Client: Which surface of the target does the binder cover?

Consultant: The target is a GNAT family acetyltransferase from Bacillota. The binder lays its sheet against the edge of the target's first strand and across a neighbouring helix and loop. All structures and binding outcomes here are computed, not measured.

Client: Here is the target: MQILLGTVTENDYAIIAHLKNKKDSEGLFEGEYYEDSLRRLRRIPNYNPDFEMIARTDEDEIVGHILLMEEMIINGEDLQRPLMIKSLSVKEDYREYGIGKALVEAVESRAKEAGYNEIIVEGEPEYFRSLGFVPLSNYSVEVPDDEDIDQFSIFLLWDSLDACPQGKLVLENI

And the starting binder: GEVTADDLVEELARRGFPVRIALRRFQAGRHLFMTIEVEFEDERTGRTRKLYFAFSADETVEQVADAIARAIRRAQRQ

Structure prediction before any mutation:
């Protein structure tokens, strides 16, 4: 099996929406990312197409998708801007082939090149632990009152950081 | 044998595609896989570019090199 990962184009949006209409593993990144939700995220000013990627087979079938959005951690006057995985989907027939891991590794590489320090995700903490993420609760980061910190994981993009993640995580501007 | 990053670099260089390769292996369920990051210099622009792949671990050096070479050629035509 041969999978190429690449940046999304507008021609791909309808096919990506069909990936979202199939249930991933129950609870996996569910956030409620239907077609309308992805369309809204792409219109937010902090959307960056470099952080929306797809996986294609050698027959040009789109079988996987990932989207990251920049969020904020606010600590008094200090501001950190982590990336957050908003969507990670793999077609059911293509699960168990490591496509999700490949998508995460590709965006980690792009995030490092862009100068980001961390990636945060909500949901599936055991899955993301297997990808090298750690509990967000290891750091002095507060999540919104209606969220469960134990559902959040974080990946530090560098072996050492000038400043550790610290403060209040503010999710999504729209 | 097992495909290595060095095998791929040598094979692609022989085909006229100088690259750098990061290759990682992992098990997903019952299946073994490779993730491959390929870094190359775009001949038209002189810029360093990256491509990302996933391959089943049973792909040969020739099969992986074929896919990488095709993707580099396609990327440089864009």
């Amino acid at each position: 099996m041969q999978i190429l990962l690449g940046t999304v184009t507008e021609n791909d949006y309808a096919i990506i929406a069909h990936l979202k209409n199939k249930k991933d593993s129950e609870g996996l990144f569910e956030g409620e990312y239907y077609e309308d939700s992805l369309r809204r995220l792409r219109r937010i000013p902090n959307y960056n197409p470099d952080f929306e990627m797809i996986a294609r087979t050698d027959e040009d079938e789109i079988v996987g998708h990932i989207l990251l959005m920049e969020e904020m951690i606010i600590n008094g006057e200090d501001l950190q801007r982590p990336l957050m995985i908003k969507s990670l989907s793999v077609k059911e027939d293509y699960r168990e082939y490591g496509i999700g891991k490949a998508l995460v590794e590709a965006v980690e590489s792009r995030a490092k090149e862009a100068g980001y320090n961390e990636i945060i995700v909500e949901g599936e903490p055991e899955y993301f632990r297997s990808l090298g993420f750690v509990p967000l609760s290891n750091y002095s980061v507060e999540v919104p009152d209606d969220e469960d910190i134990d559902q959040f994981s974080i990946f530090l993009l560098w072996d050492s950081l000038d400043a550790c993640p610290q403060g209040k995580l503010v999710l999504e501007n729209i | 044998g097992e495909v290595t990053a060095d095998d791929l670099v040598e094979e692609l260089a022989r085909r006229g595609f100088p690259v750098r390769i990061a290759l990682r292996r992992f098990q997903a369920g019952r299946h073994l896989f490779m993730t491959i990051e390929v870094e190359f210099e775009d001949e038209r622009t002189g810029r360093t570019r990256k491509l990302y792949f996933a391959f089943s671990a049973d792909e040969t050096v020739e099969q992986v090199a074929d896919a990488i070479a095709r993707a580099i050629r396609r990327a440089q035509r864009q």

The first step mutates binder Ala28 to Leu, Phe33 to Tyr, Lys50 to His and Phe55 to Asn. On the target, Ala28 grazes the Glu96–Gly98 loop, Phe33 rests on it, Lys50 pairs with Glu113, and Phe55 covers Gln2. Does binding improve?

Consultant: No, predicted binding is far worse. No reliable pose emerges, and no single mutation can be blamed.

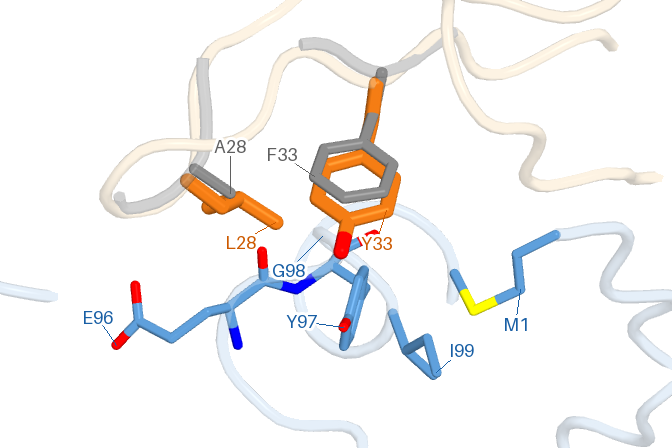
Binder Phe33 to Tyr and Ala28 to Leu, overlaid on the earlier pose near target Glu96–Ile99, with old side chains gray, new ones orange and target residues blue. Each close-up shows one of several predicted models, with close polar atoms joined by dashes; only those that persist from model to model count as bonds in the text.

Client: Next come Phe33 to Asp, Glu37 to Leu, Phe55 to Asp and Arg74 to Lys. Besides those phenylalanine contacts, Glu37 hydrogen-bonds to target Ser109; Arg74 has no steady partner. Is binding more or less avid?

Consultant: Much less avid, the prediction suggests, with no dependable pose. Replacing two aromatic rings with charges may contribute.

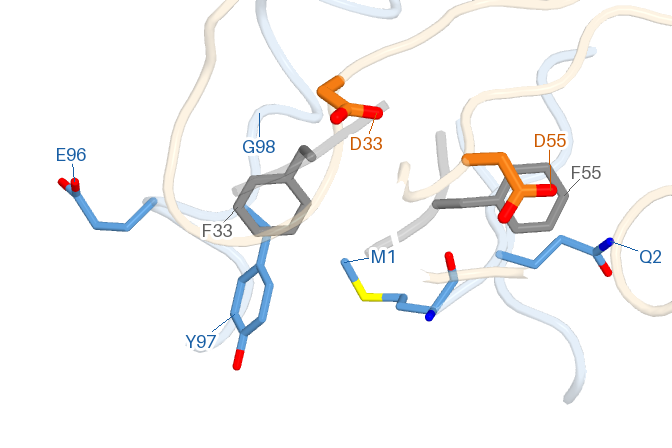
Phe33 to Asp and Phe55 to Asp, near target Gln2, Glu96 and Tyr97.

Client: I need something at least as good as the start. Does Phe55 to Leu alone, over target Gln2, clear that bar?

Consultant: No, it is predicted to fall far short. Leucine still touches Gln2, but binder Thr35 stops packing against target Glu105. Perhaps the flat ring helps seat the sheet.

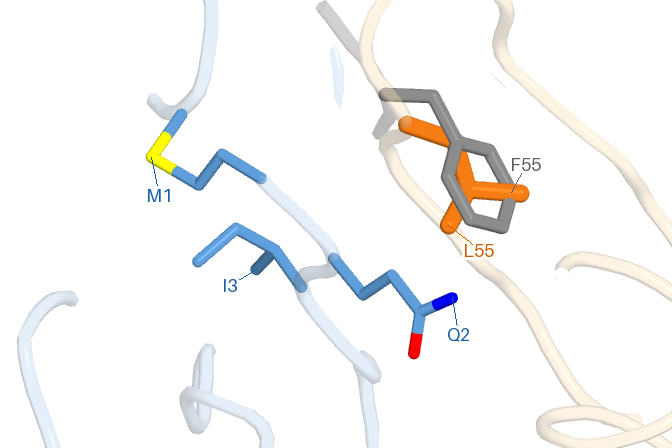
Phe55 to Leu, beside target Met1, Gln2 and Ile3.

Client: Binder Thr35 touches target Ala102 and hydrogen-bonds to Glu105. Does Thr35 to Ala help?

Consultant: No, computed binding drops sharply, and the pose becomes uncertain. Alanine is probably too small to reach the helix.

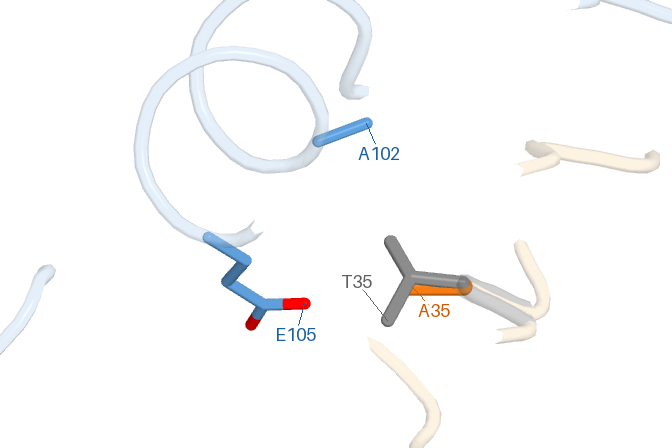
Thr35 to Ala, overlaid on the earlier pose by target Ala102 and Glu105.

Client: Now Tyr52 to Ile, Phe55 to Tyr, Gln63 to Lys and Ala67 to Leu. Tyr52 lies against target Leu5, Ala106 and Ser109; the others meet Gln2, Ala67 only faintly. Which way does binding move?

Consultant: Steeply down in the prediction, leaving no trustworthy pose. Losing Tyr52's broad contact is one possible cause. The start remains the best design so far.

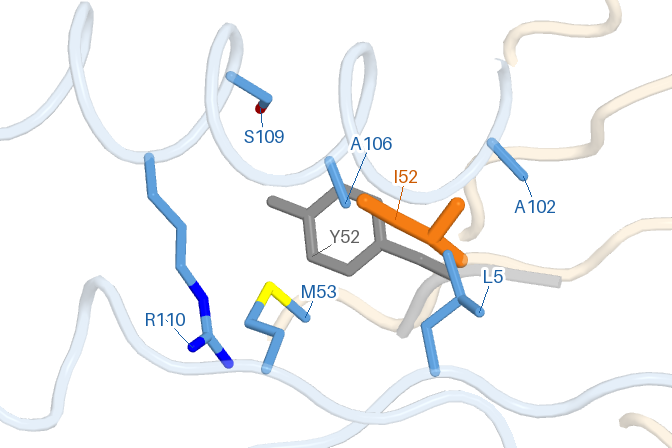
Tyr52 to Ile, overlaid on the earlier pose near target Leu5, Ala106 and Ser109.

Client: Does Thr35 to Phe, at that spot over target Ala102 and Glu105, at least equal the start?

Consultant: Yes, and it is predicted to far surpass it. The ring keeps both neighbours and adds target Leu5 and Ala106. Filling this largely nonpolar space apparently outweighs threonine's hydrogen bond. Phe35 is carried forward.

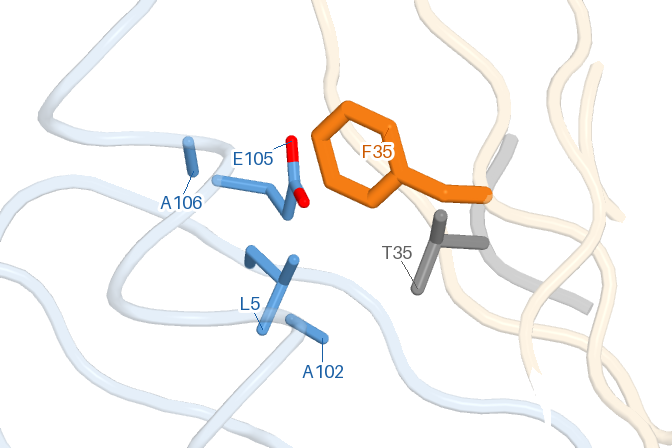
Thr35 to Phe, among target Leu5, Ala102, Glu105 and Ala106.

Client: Binder Ala54 makes a backbone hydrogen bond with target Ile3. Does Ala54 to Leu strengthen binding?

Consultant: Yes, predicted binding goes up. The backbone bond stays, while leucine reaches target Met1, Ile99 and Ala102, probably filling room that alanine leaves empty. Leu54 joins Phe35 in the best design so far.

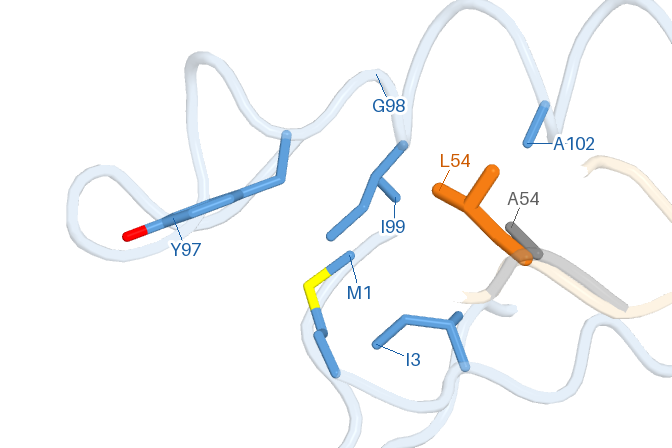
Ala54 to Leu, near target Met1, Ile3, Ile99 and Ala102.

Client: With Leu54 to Lys, in that same pocket, is binding more or less avid?

Consultant: Far less, by the modelling, which finds no convincing pose. Burying a charge among nonpolar side chains is likely costly.

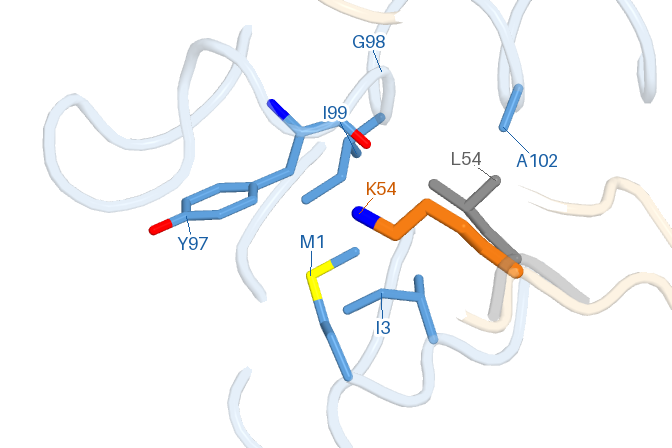
Leu54 to Lys, overlaid on the earlier pose near target Met1, Ile99 and Ala102.

Client: Binder Arg24 forms a salt bridge with target Glu105. Does Arg24 to Lys hold up against the best design so far?

Consultant: Yes, it roughly matches it in predicted binding. Lysine keeps the bridge, so either positive group seems to serve. Arg24 stays for now.

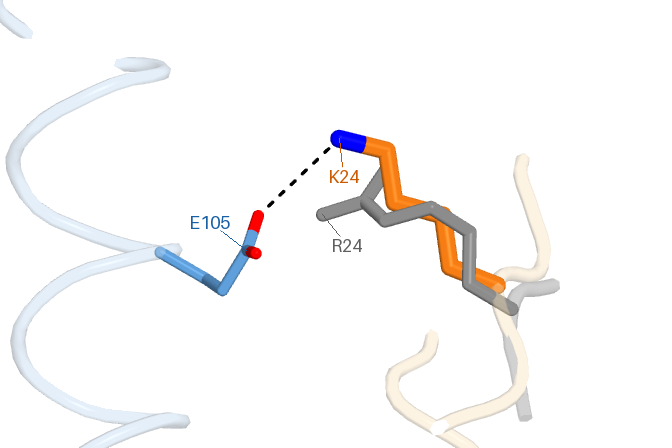
Arg24 to Lys, beside target Glu105.

Client: Take Arg24 to Val, Ala28 to Val, Phe35 to Val and Arg74 to Tyr. Arg24 pairs with target Glu105, Ala28 skims the loop, Phe35 sits between strand and helix, and Arg74 now pairs with Asp60. Any better?

Consultant: No, modelled binding is far worse. Val28 gains contact with Glu96, but both salt bridges vanish and Val35 rests only on Ala102. These losses plausibly add up.

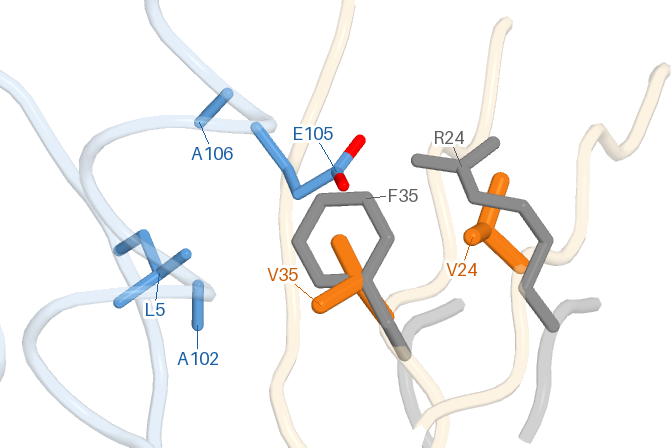
Phe35 to Val and Arg24 to Val, near target Leu5, Ala102, Glu105 and Ala106.

Client: What does Phe55 to Leu, over target Gln2, do now that Phe35 and Leu54 are present?

Consultant: Predicted binding again weakens greatly. Leucine retains Gln2 and small contacts appear elsewhere, but binder Phe35 loses target Leu5. Both times position 35 loses a contact, which supports a seating role for the ring.

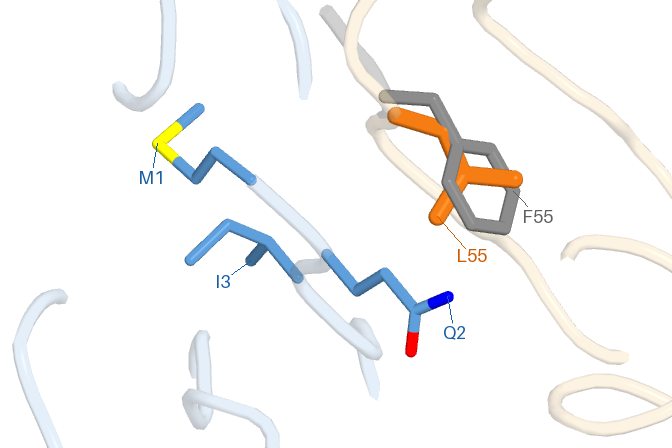
Phe55 to Leu, beside target Met1, Gln2 and Ile3.

Client: Binder Phe35 contacts target Leu5, Ala102, Glu105 and Ala106. Does Phe35 to Ala meet my bar?

Consultant: No, it is expected to miss by a wide margin. Alanine merely brushes Glu105, presumably leaving the space unfilled.

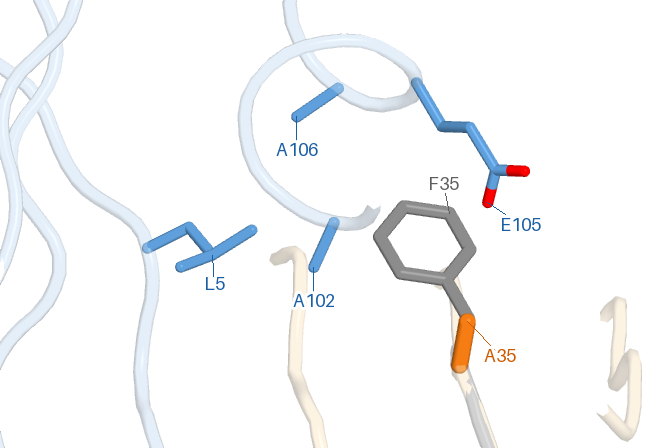
Phe35 to Ala, among target Leu5, Ala102, Glu105 and Ala106.

Client: Binder Ile36 has no steady target contact. Does Ile36 to Val improve binding?

Consultant: No, predicted binding stays about the same. Valine makes no steady contact either, so Ile36 is retained.

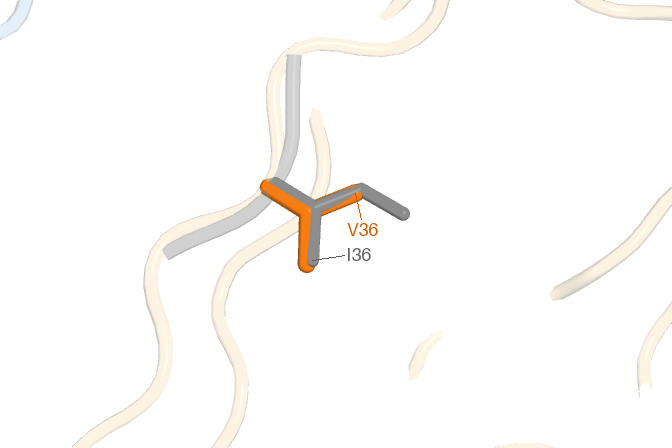
Ile36 to Val, with no target residue close enough to draw.

Client: Next are Glu37 to Tyr, Lys50 to Gln, Leu54 to Gln and Gln63 to Asn. Glu37 and Lys50 hydrogen-bond to target Ser109, Lys50 also pairs with Glu113, Leu54 fills its pocket, and Gln63 grazes Gln2. More avid or less?

Consultant: Much less, it seems from the prediction. Gln54 gains a hydrogen bond to target Tyr97's backbone, but the Ser109 bonds and Glu113 bridge disappear, and binder Glu59 loses its bonds to Met1 and Gln2. The blame cannot be apportioned.

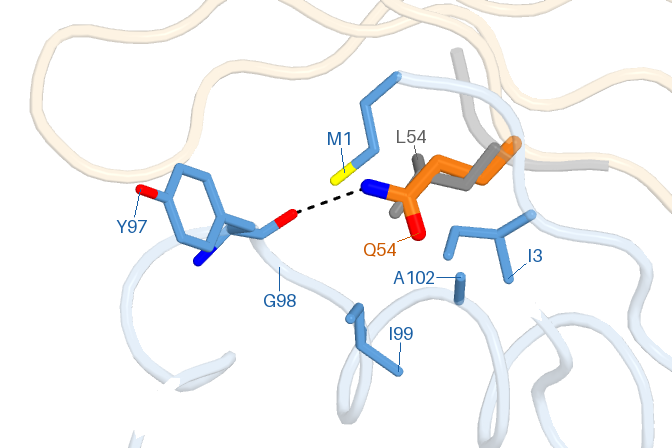
Leu54 to Gln, near target Met1, Ile3, Tyr97 and Ala102.

Client: Consider Glu2 to Pro, Arg24 to Lys, Ala28 to Glu and Leu54 to Tyr. Glu2 has no steady contact, Arg24 bridges to target Glu105, Ala28 skims the loop, and Leu54 touches Met1, Ile99 and Ala102. Is this at least as good?

Consultant: Yes, it is predicted to surpass the best design so far, and all four carry forward. Pro2 stays clear, Lys24 keeps the bridge, and Glu28 lies along target Glu96–Gly98. Tyr54 spans Met1, Ile3, Tyr97, Gly98 and Ala102, and hydrogen-bonds to Tyr97's backbone. The wider coverage may explain the gain, though neither Glu28 nor Tyr54 is tested alone.

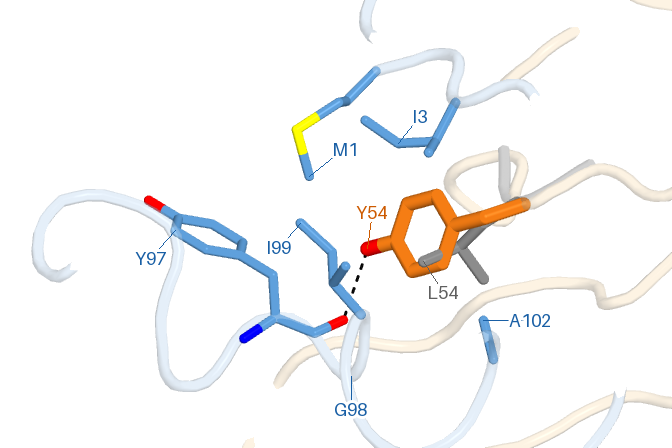
Leu54 to Tyr, among target Met1, Ile3, Tyr97, Gly98 and Ala102.

Client: Does Lys24 to Tyr, opposite its partner Glu105 on the target, make binding stronger?

Consultant: No, computed binding is far worse. Tyrosine finds no steady contact, and the binder's contacts along the target loop shift. The lost salt bridge is the likely cause.

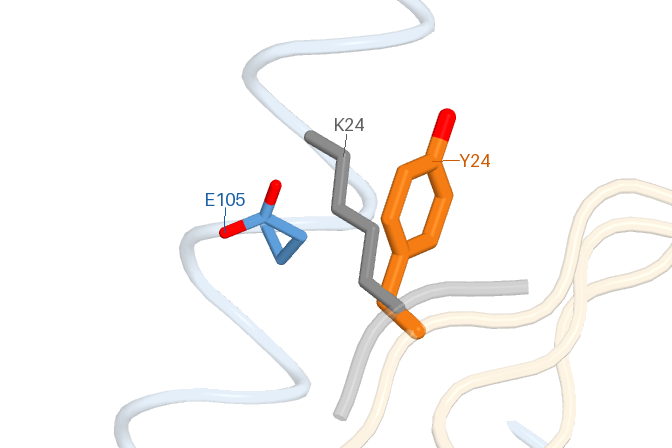
Lys24 to Tyr, near target Glu105.

Client: Which design is best overall?

Consultant: The one with Pro2, Lys24, Glu28, Phe35 and Tyr54. It is predicted to bind far better than the start, with a confidently modelled interface: GPVTADDLVEELARRGFPVRIALKRFQEGRHLFMFIEVEFEDERTGRTRKLYFYFSADETVEQVADAIARAIRRAQRQ

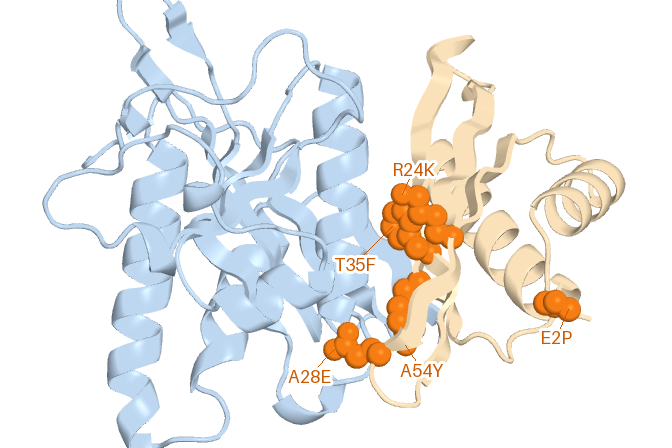
The final complex, with the target pale blue, the binder pale orange and side chains differing from the start as orange spheres.

Client: So what does this target want?

Consultant: The predictions favor a binder strand, through positions 52, 54 and 56, whose backbone pairs with target Leu5, Ile3 and Met1. They favor large, uncharged side chains between that target strand and the helix: phenylalanine at binder 35, and leucine or, in the combination tried, tyrosine at 54. They also favor Phe55 over target Gln2, and lysine or arginine at 24 facing Glu105. Binder Tyr52 and the Lys50 bridge to target Glu113 look worth keeping, although neither is changed alone. Avoid small side chains at 35, a positive charge at 54, leucine at 55 and losing the charge at 24.